# Reading a minibinder's interface with adenosylcobinamide kinase

The surface this binder covers on adenosylcobinamide kinase, from Clostridia, is made mostly of loops and helices, with hydrophobic patches among charged and polar side chains. The binder has 76 residues, forming two helices and a trailing loop.

Target sequence: MSIFISGGCKNGKSTLAERIASASAGPRYYVATMIPHDGEDEARIRRHRLARRELGFTTIECGRSILDALQSADTAGAFLIDSVTALLANEMFTEGGAFVPNAADMVARDLLAFIAKAPDTVLVSDDIFQDAGLYDEWTERYRAGLGMIGCSLAKACDRVIEVVAGQAIIYKGDVPWNC

Starting binder: MTPRERRRQARRRRGEREFRAVLARMARDYLAERDAFKAASRGMDPEERERELKKIFRRHLIAIIGVFQEPDPEGD

Predicted complex (target, then binder):
């Protein structure tokens, strides 16, 4: 069962996603799309990885080309992609200062292919600009791309959930577990 | 609402306010760095200037996303 979860700042979205994915009896994969950039980021990421390992997750680091994450995993297992937000940022804006105009289309296509191959996948997207984030032309291009990917996932996933102020709002289907 | 539910809600509201303050500071930091670079780079090659502006934006965007990926303190 594919599930798309969206929401604003720290409102229980990660906890809901982990609870849903950890209900699977088979292998569980946490697909980390954030690429660490310094030692403090690495230490923080290492702590989170250890906590998830206690929940039975194997971490796959995959900041770009999301289909590559499936090469080292059992596609019959449960996947948690955290996050679509970081994946788009990595694909749209390169470290060298390039802008990739078709990045959102490519990410949407790859994520749809991902859930077709791994049907038990939870995808998380953060609405980072709802809470007074960055505001300029690049913010708008990123926001538009993230919105388009969100629309594609909402159409393709079996369940669509938005978390608002700690409450889950179901837009499509039922939550697999009582939340 | 039970006392446990009230305590949980209060912790959640406090965490949200602190988190929003962090995000507001991060947005101000981005705008300040962007504007300082714009002022200092008016004579720079236009294509190079755009590349550097996108690098500044990318770095701040990734930092903000990283804060969203920290564990939810109300999730137990």
């Amino acid at each position: 069962m594919s599930i798309f979860i969206s929401g604003g700042c720290k409102n229980g979205k990660s906890t809901l996603a982990e609870r849903i994915a950890s209900a699977s009896a088979g292998p569980r994969y946490y697909v980390a799309t954030m690429i660490p950039h310094d030692g403090e980021d690495e230490a923080r990421i290492r702590r989170h990885r250890l906590a998830r390992r206690e929940l039975g997750f194997t971490t796959i680091e995959c900041g770009r080309s999301i289909l590559d994450a499936l090469q080292s995993a059992d596609t019959a297992g449960a996947f948690l992609i955290d996050s679509v937000t970081a994946l788009l940022a990595n694909e749209m804006f390169t470290e060298g200062g390039a802008f990739v105009p078709n990045a959102a289309d490519m990410v949407a296509r790859d994520l749809l292919a991902f859930i077709a191959k791994a049907p038990d996948t939870v995808l998380v997207s953060d609405d980072i600009f709802q809470d007074a984030g960055l505001y300029d032309e690049w913010t708008e291009r990123y926001r538009a791309g993230l919105g388009m990917i969100g629309c594609s996932l909402a159409k393709a996933c079996d369940r669509v959930i938005e978390v608002v102020a700690g409450q889950a709002i179901i837009y499509k289907g039922d939550v697999p577990w009582n939340c | 609402m039970t006392p446990r539910e009230r305590r949980r809600q209060a912790r959640r509201r406090r965490g949200e306010r602190e988190f929003r303050a962090v995000l507001a500071r991060m947005a101000r930091d981005y705008l300040a760095e962007r504007d300082a670079f714009k002022a200092a780079s008016r004579g720079m090659d236009p294509e190079e200037r755009e590349r550097e502006l996108k690098k500044i934006f990318r770095r701040h965007l990734i930092a903000i996303i990283g804060v969203f990926q920290e564990p939810d303190p109300e999730g137990d």

Every structure and every change in binding described here is computed, not measured. Each trial is compared with the reference, the best design so far, beginning with the starting binder.

## Trial 1: F57->E and R58->S

Binder F57 rests against target F93, W138 and T139, while binder R58 lies along target F93 to E95 and hydrogen-bonds to the F93 backbone. What do these substitutions do to complex formation?

It is predicted to be strongly disfavoured, and no reliable pose emerges. Putting a charge against aromatic rings is probably costly, though losing R58 may contribute.

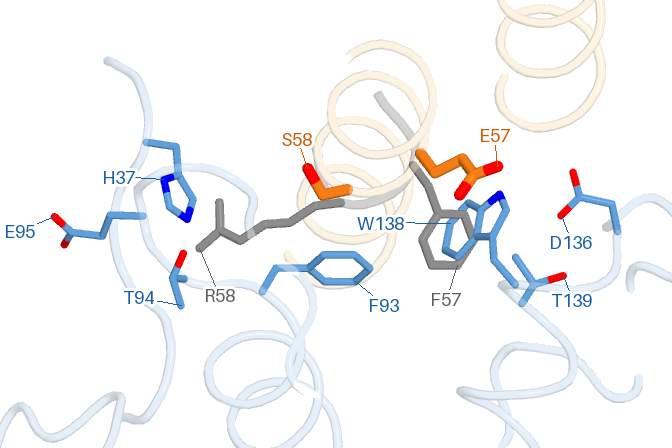
F57->E and R58->S near target F93, E95 and W138, with old side chains gray, new ones orange and target residues blue. Here and below, any dashes link polar atoms that lie close in one sampled model; the discussion ignores those that don't recur across predictions.

## Trial 2: G75->T

Say we put threonine at binder G75, a loop residue with no lasting target contact. Gain, loss, or no real change?

No real change is predicted. Threonine finds no steady partner either.

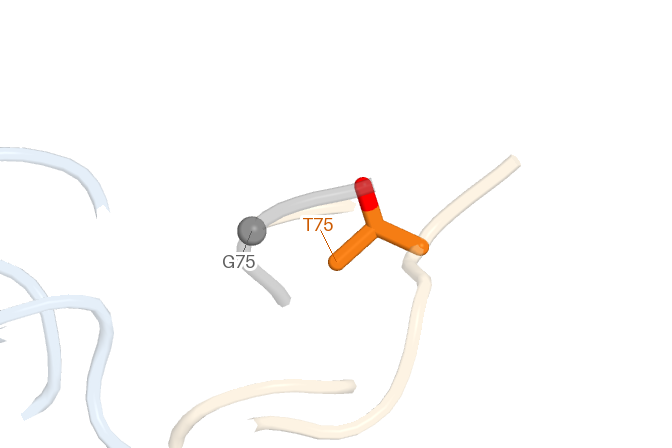
G75->T, with the old binder laid onto the new pose and no target residue near enough to draw.

## Trial 3: K54->I

Binder K54, in the second helix, touches target G97, F99 and W138. Does isoleucine hurt or help?

It helps predicted binding, and this variant becomes the reference. I54 keeps target G97 and W138 and trades F99 for F93 and A98. A branched hydrocarbon probably suits this aromatic patch better than a charged amine.

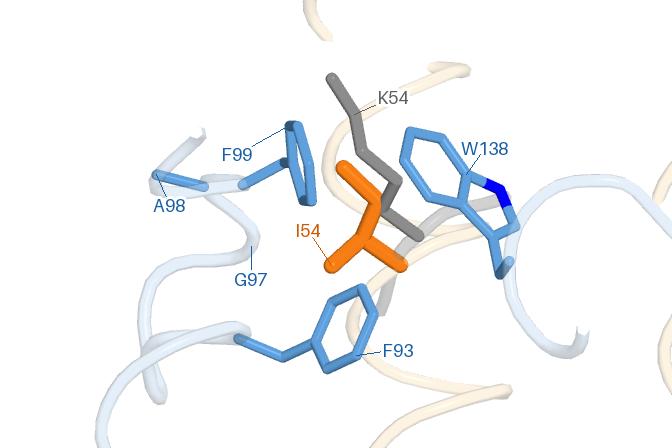
K54->I among target F93, G97, A98, F99 and W138.

## Trial 4: K55->H

Binder K55 lies against target G96 and G97. Is histidine an upgrade?

No, more of a predicted sidegrade. H55 holds no steady contact, suggesting that lysine's contact with these glycines adds little.

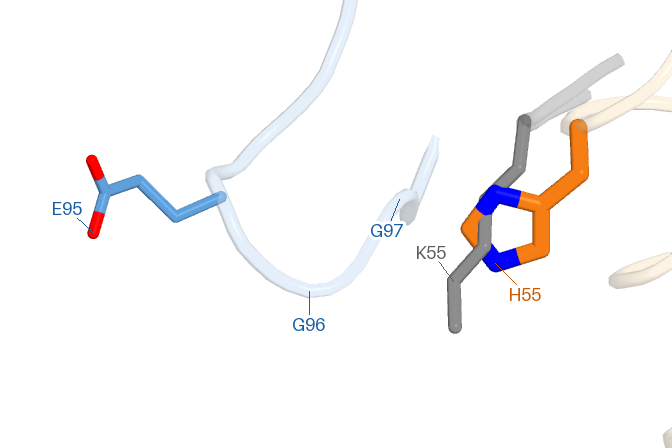
K55->H beside target E95, G96 and G97.

## Trial 5: F57->D and E70->R

Binder F57 sits on target F93, W138 and T139, and binder E70 forms a salt bridge with target R44. How does complex formation respond?

It is predicted to be heavily disfavoured, with no trustworthy pose. Aspartate may be too polar for the aromatic patch, and arginine may repel target R44; their effects cannot be separated here.

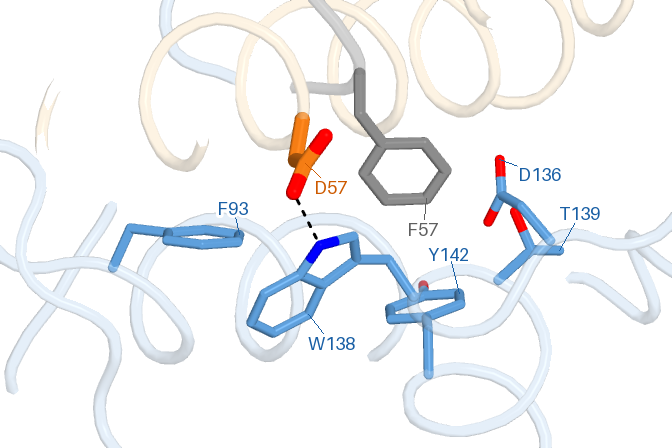
F57->D near target F93, W138 and T139.

## Trial 6: A27->Y and F68->A

Binder A27, in the first helix, has no steady partner, while binder F68, in the second, touches target G8, C9, D126 and I128. Say we change both: gain, loss, or no real change?

A predicted gain, and both join I54 in the reference. Y27 meets target F129, Y135 and T139, and hydrogen-bonds to D136 and T139. A68 still touches target C9 and I128, and binder R8 and Q9 now reach the target. Tyrosine plausibly fills unused space, but alanine may also let the binder settle differently.

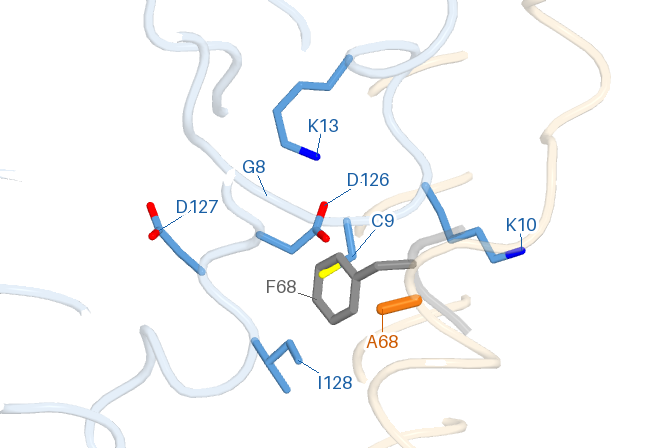
F68->A near target G8, C9, D126 and I128.

## Trial 7: R12->Y

Binder R12, in the first helix, touches target N11 and G166 and hydrogen-bonds to the N11 backbone. Does tyrosine hurt or help?

Neither, by prediction. Y12 lies against target N11, G12, A165 and G166, so broader packing perhaps offsets the lost hydrogen bond.

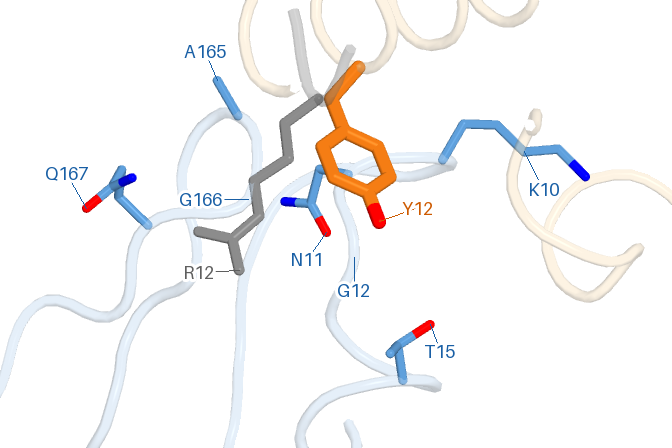
R12->Y beside target N11, G12, A165 and G166.

## Trial 8: A63->G and G75->D

Binder A63 makes no lasting contact, and binder G75 hydrogen-bonds through its backbone to target T15. Is this pair an upgrade?

No, a computed sidegrade. G63 remains out of contact and D75 only grazes target T15, so both positions appear peripheral.

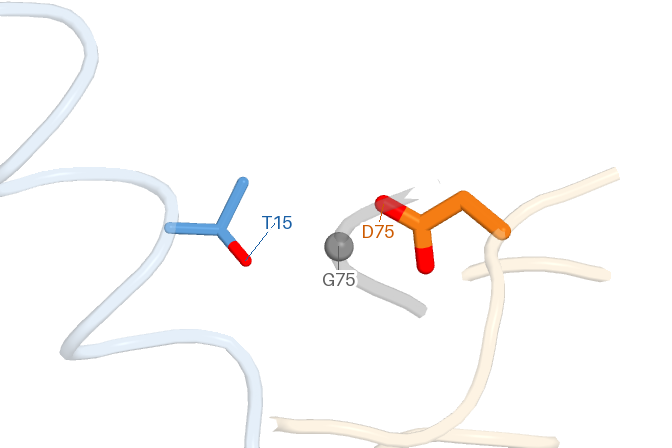
G75->D near target T15, with the old binder laid onto the new pose.

## Trial 9: R51->N and L61->A

Binder R51 touches target G97, while binder L61 nestles among target A89, F93, F129 and Y142. What happens to complex formation?

It is predicted to be disfavoured. Neither new residue keeps a steady contact. Emptying leucine's hydrophobic pocket seems the likelier cause, although neither substitution is tested alone.

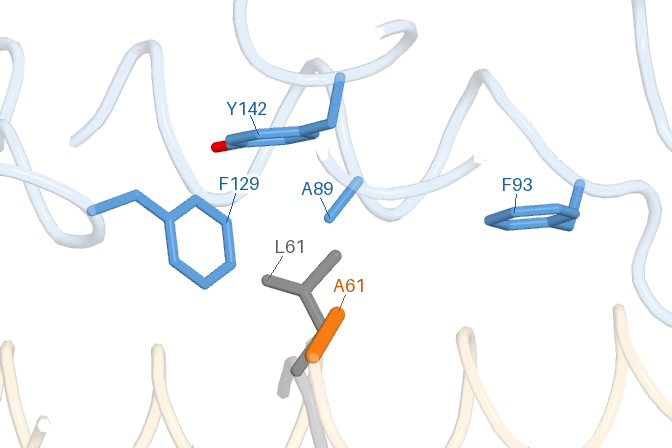
L61->A among target A89, F93, F129 and Y142.

## Trial 10: R12->I

Say binder R12, which contacts target N11 and G166, becomes isoleucine. Gain, loss, or no real change?

No real change in modelled binding. I12 touches target N11, A165 and G166 without arginine's hydrogen bond, which again looks dispensable.

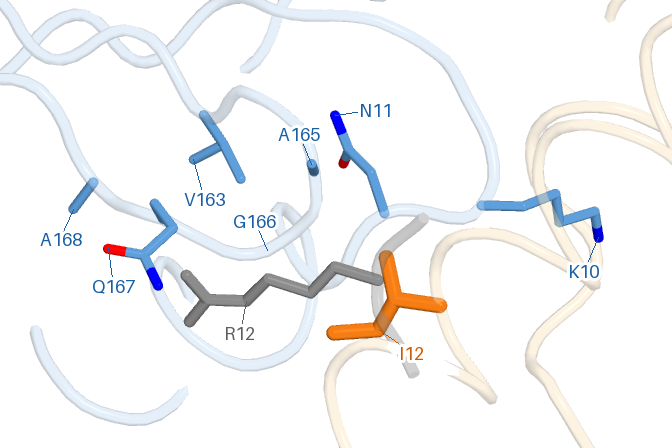
R12->I beside target N11, A165 and G166.

## Trial 11: E70->M

E70, in the binder's loop, forms salt bridges with target K10 and R44. Does methionine hurt or help?

Neither, the prediction says. M70 loses the bridges but keeps the backbone hydrogen bond to target K10 and the packing against R44. Salt bridges often give little net benefit where water competes, which may apply here.

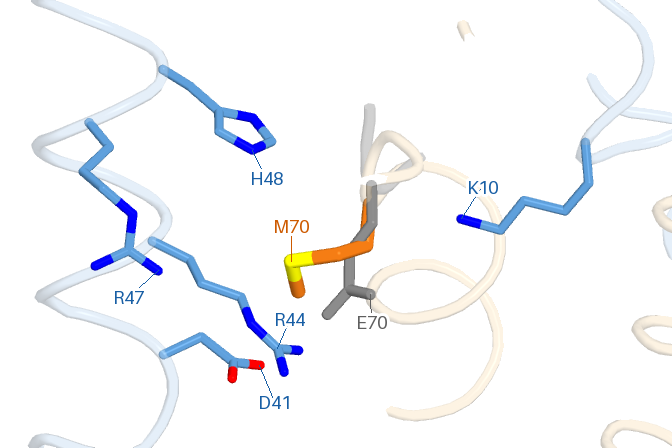
E70->M near target K10 and R44.

## Trial 12: R59->D and D72->E

Binder R59 leans on target H37, and binder D72 only brushes target K10 and G12. Is this an upgrade?

No, a predicted downgrade. D59 loses target H37, while E72 rests on target K10 and hydrogen-bonds to the N11 and G12 backbones. The lost contact or the extra negative charge might outweigh those bonds, but the contacts leave the cause unclear.

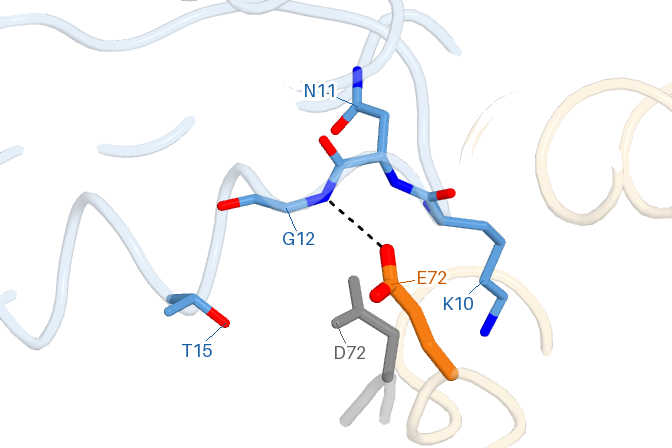
D72->E near target K10, N11 and G12.

## Trial 13: R12->Y and Q69->L

Binder R12 contacts target N11 and G166. Binder Q69, ending the second helix, hydrogen-bonds to target D82 and S83, and through its backbone to H48. How does complex formation fare?

It is predicted to be essentially unaffected. Y12 packs as before, and L69 keeps the backbone bond while exchanging the others for contact with target M34, apparently an even trade.

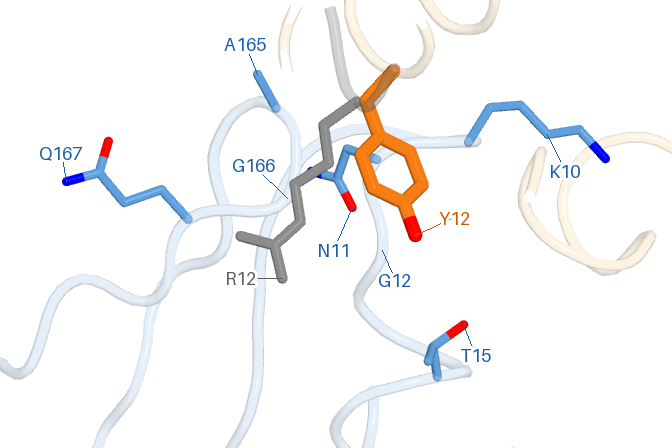
R12->Y near target N11, G12, A165 and G166.

## Trial 14: I62->F and Q69->M

Binder I62 skims target M34, I35, H37, D41 and N90, while binder Q69 bonds to target H48, D82 and S83. Say we replace both: gain, loss, or no real change?

No real change is expected. F62 settles against target M34, H37, A89 and N90, and M69 against M34 and H48. The added packing may only repay the lost side-chain hydrogen bonds.

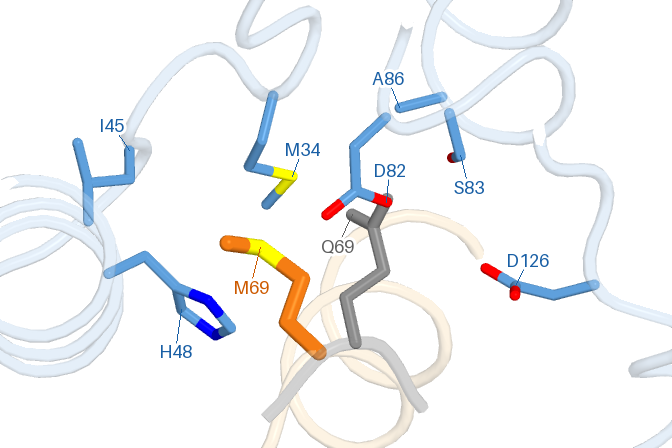
Q69->M among target M34, H48, D82 and S83.

## Trial 15: Y30->H and F57->L

Binder Y30 touches and hydrogen-bonds to target D136, and binder F57 covers target F93, W138 and T139. Do smaller side chains hurt or help?

They hurt predicted binding. H30 hydrogen-bonds to target D136 and T139 but loses tyrosine's packing, while L57 keeps phenylalanine's partners. Either may fill its space less well, since having the same neighbours need not mean having the same fit.

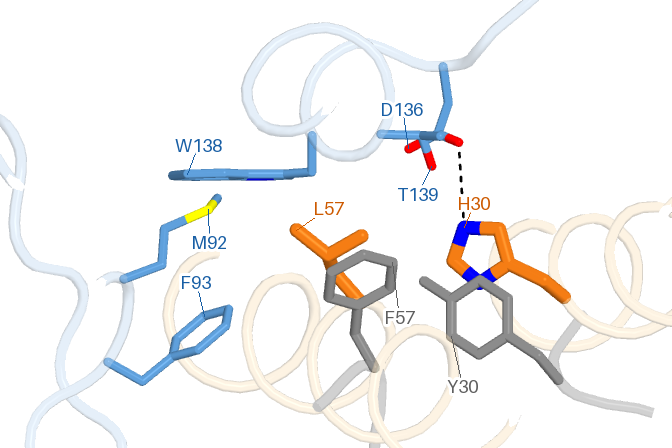
Y30->H and F57->L near target F93, D136, W138 and T139.

## Trial 16: E16->M and Y30->P

Binder E16 hydrogen-bonds to target N11 and the backbones of A165 and G166, and binder Y30 to target D136. Is changing both an upgrade?

No, a large predicted downgrade, with no dependable pose. Proline lacks a backbone amide hydrogen and probably disrupts the first helix, and methionine cannot replace glutamate's hydrogen bonds. Either could be responsible.

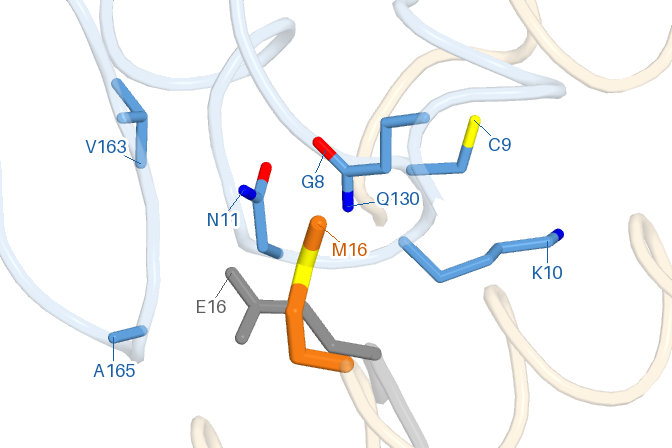
E16->M near target K10, N11 and A165, with the variant laid onto the reference's pose.

## Trial 17: R12->Y and E50->Q

Binder R12 contacts target N11 and G166, and binder E50 touches target W138. What becomes of complex formation?

It is predicted to stay about the same. Y12 repeats its earlier contacts and Q50 still touches target W138, a contact that seems not to need a charge.

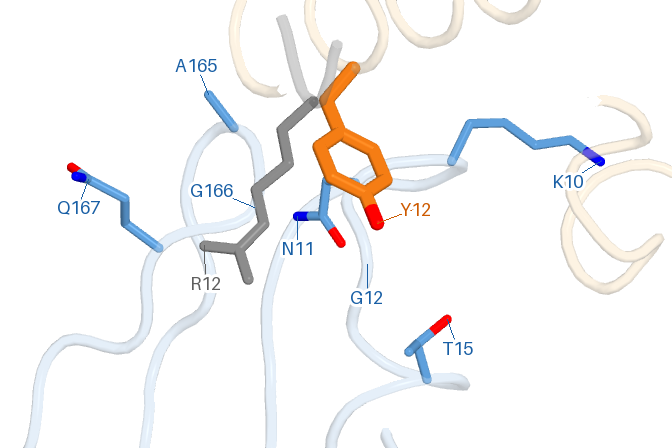
R12->Y alongside target N11, G12, A165 and G166.

## The resulting design

The best design is that of trial 6, carrying A27->Y, K54->I and F68->A. It is predicted to bind far better than the start, with a confidently modelled interface.

Final binder: MTPRERRRQARRRRGEREFRAVLARMYRDYLAERDAFKAASRGMDPEERERELIKIFRRHLIAIIGVAQEPDPEGD

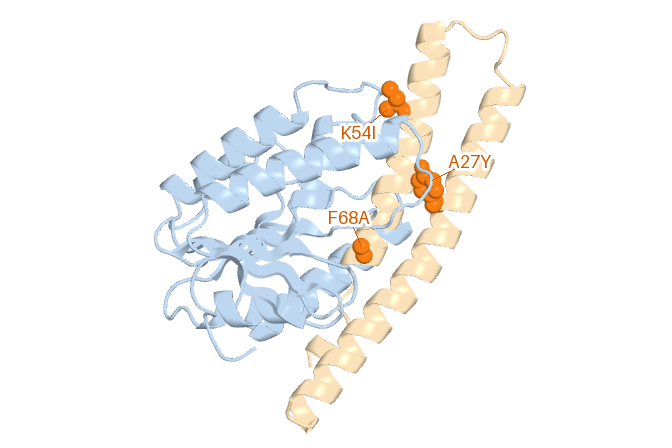
The final complex, with the target pale blue, the binder pale orange and side chains that differ from the start as orange spheres.

## What does this target want from a binder?

The predictions favour a hydrophobic face on the binder's second helix, set against target F93, F129, W138 and Y142: isoleucine at 54, phenylalanine at 57 and leucine at 61. On the first helix they favour tyrosines at 27 and 30, which combine packing with hydrogen bonds around target D136, with Y27 accompanied by a small residue at binder position 68. Of these, only I54 is tested alone; the rest are inferred from paired substitutions.

Binder positions 12, 50, 55, 62, 63, 69 and 75 tolerate the substitutions tried, as does 70 with methionine, and extra contacts there bring no predicted gain. The variants that fare worse suggest keeping binder E16, R58 and R59, and avoiding an acid at 57, a shortened side chain at 61, a proline within the first helix and perhaps a positive charge facing target R44.